Interviewer: What surface does this minibinder cover on its target, a bacterial DUF2914 domain-containing protein?

The target sequence is: MPLRSSDIRVAVVFGPGMKIRPIWFDLNRKQHTILQITNSWRDKKGETAFMHFHVTDEGALYELVYNMSDASWKLEQIEVL

The 77-residue starting binder is: DNLEIVIIAPLLIDLSRDFEMYIYDENGNLLAELKVVDGVVYPRSILTDKQREAAKAQLRNFMSSKVVDAVFALLDQ

Predicted complex (target, then binder):
């Protein structure tokens, strides 16, 4: 189920040693606490680097994608748990 | 310098929109807080010069220098 981006906020910790972790996101004025990051990886499209996270809250699995060129996030719900 | 930098922002870090940044040391002490709410900037920082440069360098690993410089310009008001 695709999610539109206009009402999303993401809380992210940028740590030492290139560590980055999303900790929660708001969607439709509801905060979704990330309980687990089940997978993460980097890829590149042209010169643009991306960081991908599969994360769970209490009810679903989501993908968060960080675009390192413009500091933007995209969010997609992958699966209801 | 082992800093934890928390940013809460909409999908794109856009200096004209609401966002928050918090910088903590390794012991969890708050060293800096920047809030932008309805176009009003609320900066508060006790970062040393060394910590400030370390925080900027750390963020440059994840976003453009232009964005980092702009965010710290707001914090330094």
């Amino acid at each position: 189920m695709p999610l539109r981006s206009s009402d999303i906020r993401v809380a992210v910790v940028f740590g030492p040693g290139m560590k980055i972790r999303p900790i929660w996101f708001d969607l439709n004025r509801k905060q979704h606490t990330i309980l687990q990051i089940t997978n993460s990886w980097r890829d590149k499209k042209g010169e643009t680097a991306f960081m991908h996270f599969h994360v769970t809250d209490e009810g679903a699995l989501y993908e968060l994608v960080y675009n390192m060129s413009d500091a933007s996030w995209k969010l997609e719900q992958i699966e209801v748990l | 310098d082992n800093l934890e930098i928390v940013i809460i922002a909409p999908l794109l870090i856009d200096l004209s929109r609401d966002f928050e940044m918090y910088i903590y040391d390794e012991n969890g002490n708050l060293l800096a807080e920047l809030k932008v709410v309805d176009g009003v900037v609320y900066p508060r920082s006790i970062l040393t010069d060394k910590q400030r440069e370390a925080a900027k360098a750390q963020l440059r690993n994840f976003m453009s220098s232009k964005v980092v410089d702009a965010v710290f310009a707001l914090l330094d008001q």

Designer: It covers an exposed strand and the neighboring loops. The binder's first strand pairs with the target's backbone from Val10 to Phe14, the following loop reaches target residues Asp70 to Trp73, and a helix lies over target Phe14 and Met18. All structures and binding changes here are computed, with no measurement to confirm them.

Interviewer: Does the L59M mutant show enhanced affinity over the start?

Designer: No, predicted affinity is comparable. Leu59, in the binder's helix, rests against target Phe14, while methionine finds no steady partner. That contact seems dispensable, and the start remains the current lead.

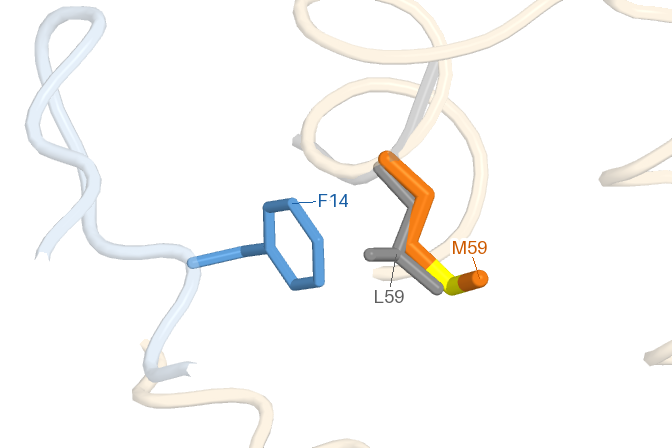
L59M is shown beside target Phe14, with the old side chain gray, the new one orange and the target blue. Throughout, dashed lines are the polar contacts of just the one model drawn; some don't hold up in repeat predictions, and the text doesn't count them.

Interviewer: Does I8V reduce the binder's affinity?

Designer: No, modelled affinity seems steady. Ile8 in the binder's first strand lies against target Ala11 and Trp24. Valine keeps both and also meets target Arg9, so the smaller branched side chain appears sufficient.

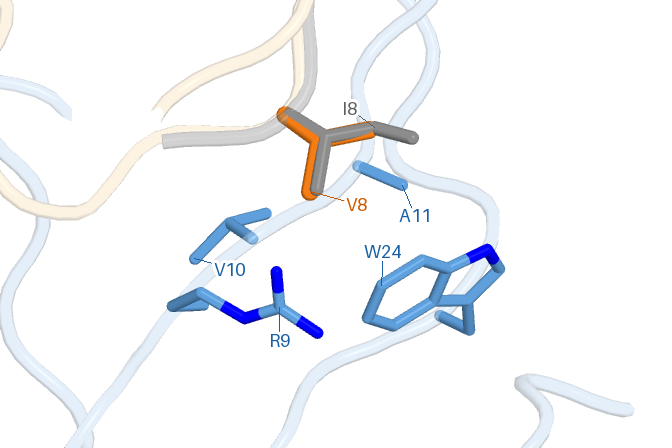
I8V is shown with target Arg9, Ala11 and Trp24.

Interviewer: Would I5N/L11P hurt how the binder sticks?

Designer: Yes, it's predicted to hurt badly. Binder Ile5 makes a backbone hydrogen bond with target Phe14, and Leu11 in the binder's loop does so with target Ile8 and Trp73. The mutant cannot be placed reliably. Proline lacks a backbone hydrogen-bond donor and asparagine suits strands poorly, so either swap could disturb the pairing.

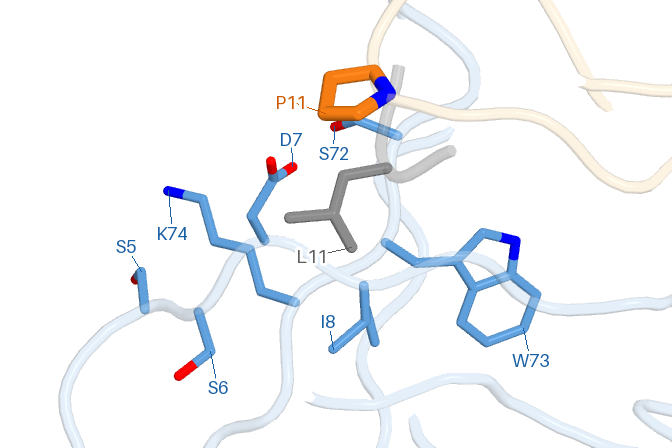
L11P is shown with target Ile8, Ser72 and Trp73.

Interviewer: Does V6L enhance affinity over the current lead?

Designer: No, it's computed to be comparable. Binder Val6 only grazes target Val12 and Val13 from the first strand. The longer leucine reaches target Ala11, Val13 and Ile23, but the extra contact brings no evident benefit.

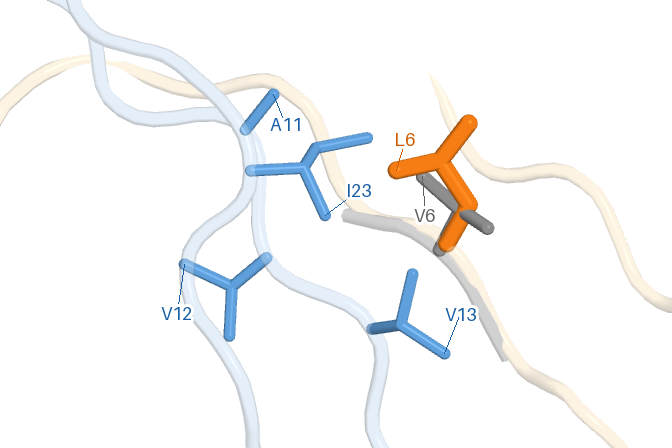
V6L is shown with target Ala11, Val12, Val13 and Ile23.

Interviewer: Does I5F reduce affinity?

Designer: No, predicted affinity increases greatly, and this becomes the current lead. Binder Phe5 keeps the backbone bond to target Phe14 and adds side-chain packing against it, plausibly because the aromatic rings suit each other. Elsewhere, binder Met63 meets target Ala71 and binder Ser64 hydrogen-bonds to target Ser69, though losses include binder Glu4's salt bridge to target Arg21.

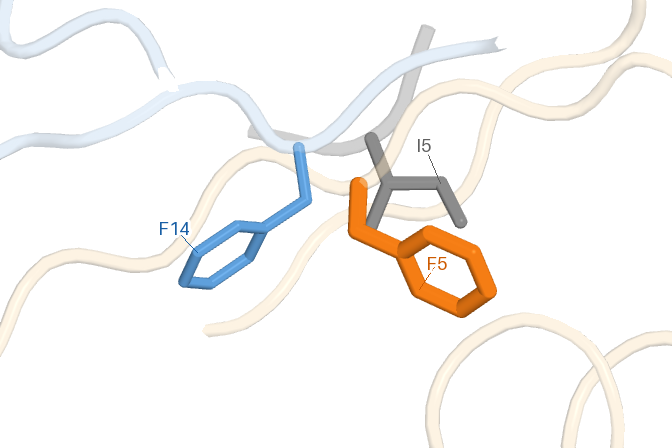
I5F is shown beside target Phe14.

Interviewer: Would I7V hurt binding?

Designer: No, I'd expect no real effect. At this binder strand position, both residues bond to the backbone of target Val12 and lean on target Phe14. Isoleucine's extra carbon seems unnecessary, but the lead stays unchanged.

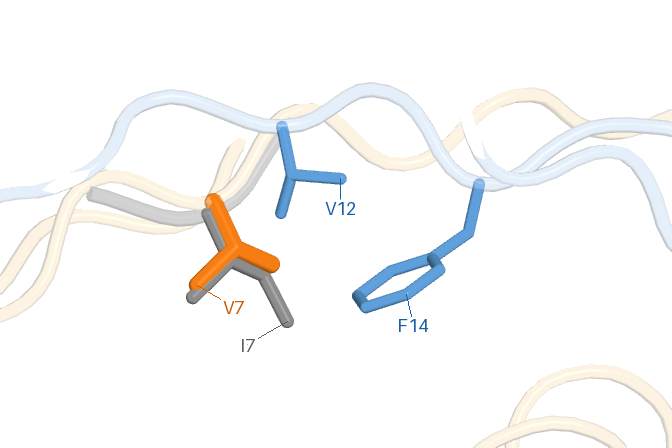
I7V is shown with target Val12 and Phe14.

Interviewer: Does the L3V/F5I mutant show enhanced affinity?

Designer: No, predicted affinity is diminished. Binder loop position 3 skims the target with either residue. Restoring isoleucine at position 5 keeps the backbone bond but gives up packing against target Phe14, and binder Ser64 loses its bonds to target Ser69. The missing ring is the likelier cause, though the swaps come together.

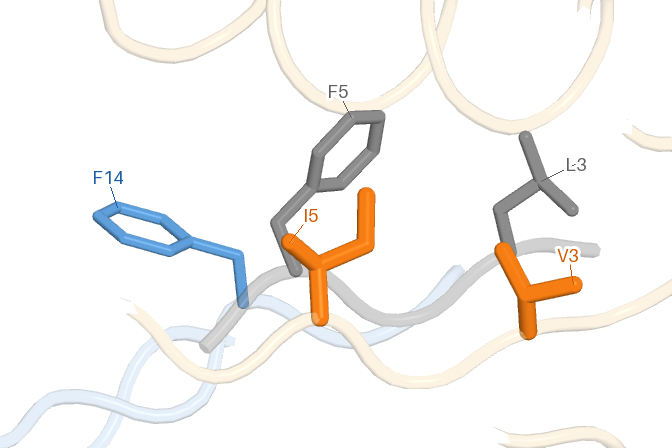
L3V/F5I is shown with target Phe14.

Interviewer: Does E20D lower affinity for the target?

Designer: Yes, computed affinity falls sharply. Glu20, on the binder's second strand, forms a salt bridge with target Arg9. Aspartate keeps the charge but is a carbon shorter and may not reach. With no trustworthy placement of the mutant, that remains an inference.

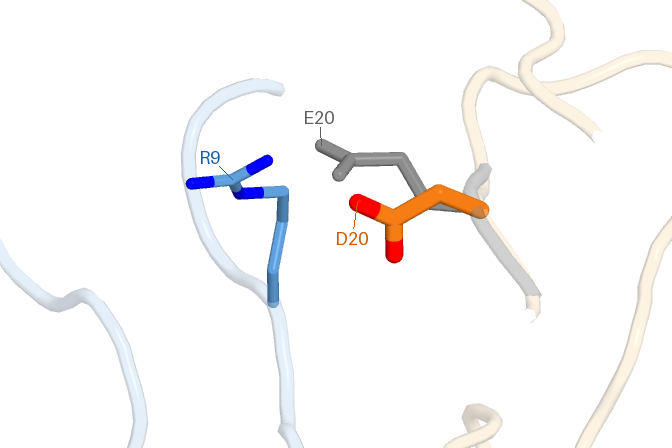
E20D is overlaid on the earlier design's pose beside target Arg9.

Interviewer: Would N61F/M63Y hurt the binder's grip?

Designer: Yes, it's predicted to hurt severely. Asn61 in the binder's helix contacts target Met18, and Met63, just past the helix, sits against target Phe14 and Ala71. The new rings may crowd this region, but the mutant's position is too uncertain to show it, and neither swap can be blamed alone.

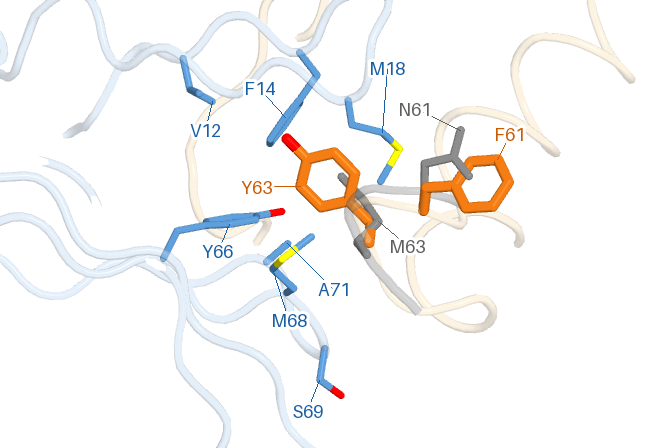
N61F/M63Y is overlaid on the earlier design's pose near target Phe14, Met18 and Ala71.

Interviewer: Does V6R/Q58V improve on the current lead's affinity?

Designer: No, modelled affinity is diminished. Arginine at binder position 6 stays as peripheral as valine, while Val58 in the helix sits more snugly against target Gly15 and Pro16 than glutamine does. However, binder Leu11 loses its packing with target Ile8 and Trp73. The contacts don't reveal which swap is responsible.

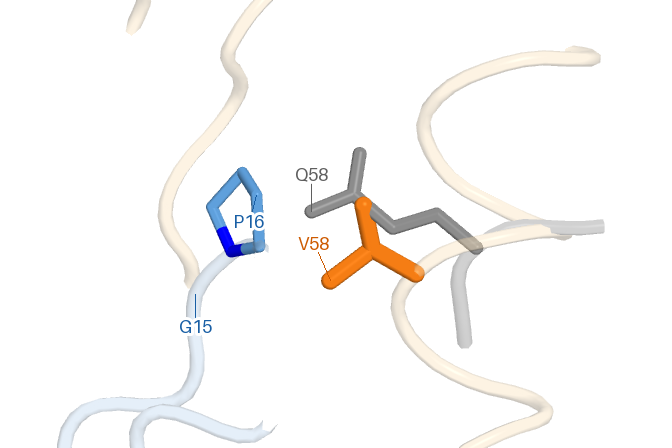
Q58V is shown with target Gly15 and Pro16.

Interviewer: Does N2D reduce affinity?

Designer: Yes, the predicted decrease is large. Either residue in the binder's opening loop only brushes target Pro16, so local contacts don't explain it. The added negative charge might shift the adjoining strand, since binder Glu4 and Phe5 lose their packing against target Val13 and Phe14, respectively.

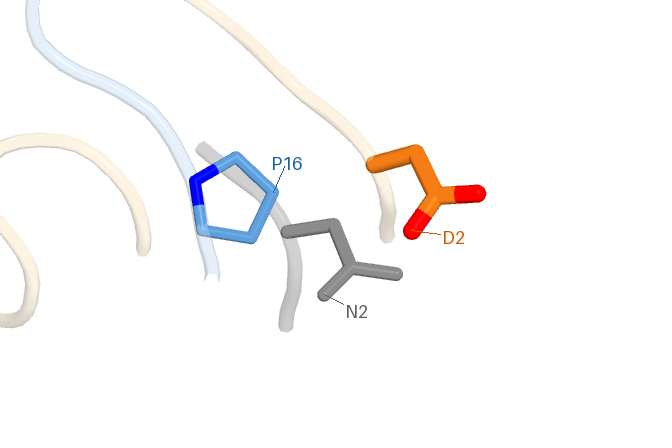
N2D is shown beside target Pro16.

Interviewer: Would I8W/N61V hurt how it sticks?

Designer: Yes, it's expected to hurt. Tryptophan at binder strand position 8 keeps the lead's contacts with target Arg9, Ala11 and Trp24 and adds Val10. Binder Val61 touches target Met18, as asparagine does. The ring may fit awkwardly, or valine may suit the helix poorly, but the contacts don't settle it.

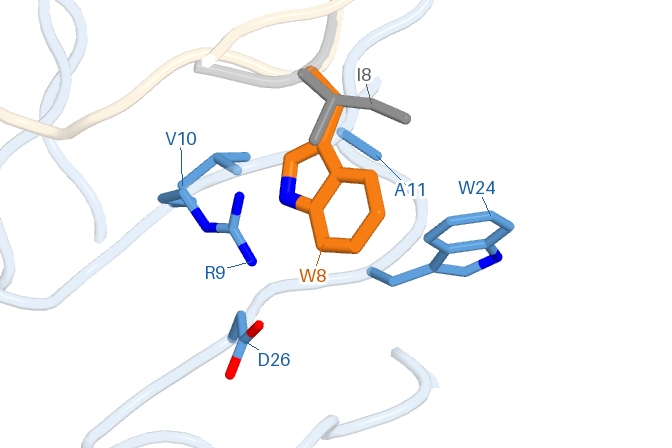
I8W is shown with target Arg9, Val10, Ala11 and Trp24.

Interviewer: Does the I13K/F62W mutant show enhanced affinity?

Designer: Yes, predicted affinity is enhanced, and both swaps join the current lead. Binder Ile13 hardly reaches target Asp70, whereas lysine lies against it and forms a backbone hydrogen bond, perhaps helped by their opposite charges. In the binder's helix, Trp62 keeps phenylalanine's contacts with target Phe14, Met18, Ile20 and Tyr66 and adds Lys19 and Met68. The larger ring may fill this mostly hydrophobic patch better, though either swap could supply the gain.

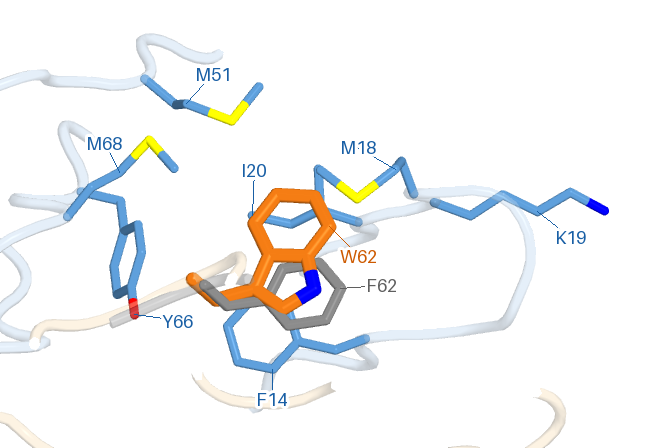
F62W is shown among target Phe14, Met18, Lys19, Ile20, Tyr66 and Met68.

Interviewer: Does A9V reduce the binder's affinity?

Designer: Yes, computed affinity seems to decrease. This binder strand position keeps its backbone bond to target Val10, but binder Pro10 and Leu12 lose theirs to target Trp73 and Ala71, respectively. Valine's branching may nudge the following loop out of line.

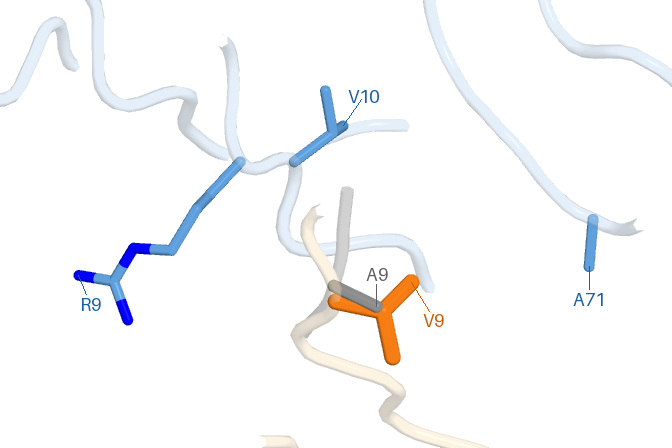
A9V is shown with target Arg9, Val10 and Ala71.

Interviewer: Would L3W/E4L hurt binding?

Designer: Yes, it's predicted to hurt. Binder Trp3 stays at the fringe, like leucine, and Leu4 meets target Val13, like glutamate. Binder Asn2 gains contact with target Pro16, but binder Leu12 loses its backbone bond to target Ala71. The added hydrophobic surface apparently finds no new pocket.

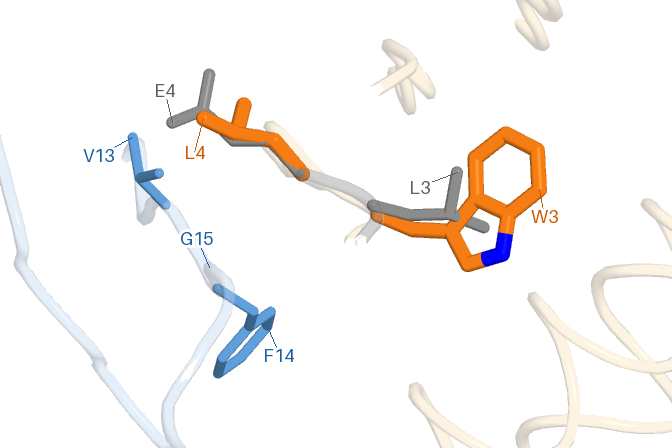
L3W/E4L is shown with target Val13, Phe14 and Gly15.

Interviewer: Does L11S enhance affinity over the current lead?

Designer: Yes, modelled affinity is enhanced, so the swap is kept. Both residues at this binder loop position touch target Ser72, and binder Val67 loses contact with target Asp70, so the contacts don't explain the gain. Leucine no longer packs against target Ile8 or Trp73 after I13K/F62W, so perhaps a small polar residue now suits the loop better.

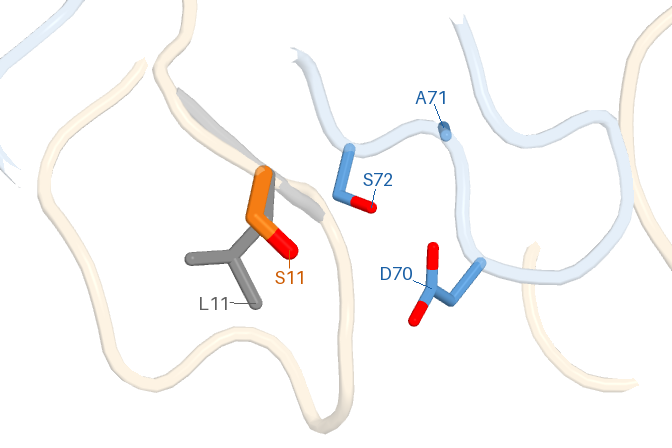
L11S is shown with target Asp70, Ala71 and Ser72.

Interviewer: Does E4D lower affinity?

Designer: No, predicted affinity seems steady. Glu4 in the binder's strand rests on target Val13, while the shorter aspartate only skims target Phe14, Gly15 and Pro16. The lost contact appears to matter little, and the lead keeps glutamate.

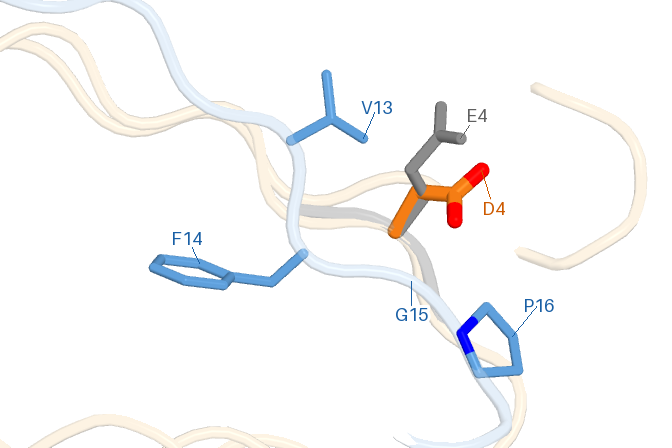
E4D is shown with target Val13, Phe14, Gly15 and Pro16.

Interviewer: Which design comes out best overall?

Designer: The one carrying I5F/L11S/I13K/F62W. It is predicted to bind far better than the start, and its interface is modelled with confidence.

Its sequence is: DNLEFVIIAPSLKDLSRDFEMYIYDENGNLLAELKVVDGVVYPRSILTDKQREAAKAQLRNWMSSKVVDAVFALLDQ

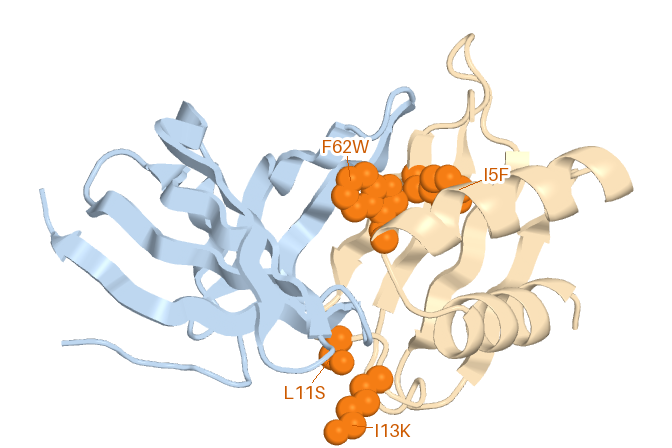
The whole final complex is shown with the target pale blue, the binder pale orange and the side chains changed by I5F/L11S/I13K/F62W as orange spheres.

Interviewer: So what does this target want from a binder?

Designer: The predictions favor a strand whose positions 5, 7 and 9 pair with the backbone of target Phe14, Val12 and Val10. On the binder, they favor an aromatic ring at 5, isoleucine or valine at 7 and 8, a small alanine at 9, and glutamate at 20 to reach target Arg9. Tryptophan at binder position 62, over the patch around target Phe14 and Met18, is favored together with lysine at 13 beside target Asp70. With that pair present, serine does better than leucine at binder position 11.

They disfavor aspartate at binder positions 2 and 20 and valine at 9. Proline at 11 and larger rings at 3, 8, 61 or 63 also warrant caution, though each appears only alongside another swap. Extra contact alone doesn't ensure better predicted binding, so added bulk looks most promising where it meets the surface around target Phe14 and leaves the backbone pairing intact.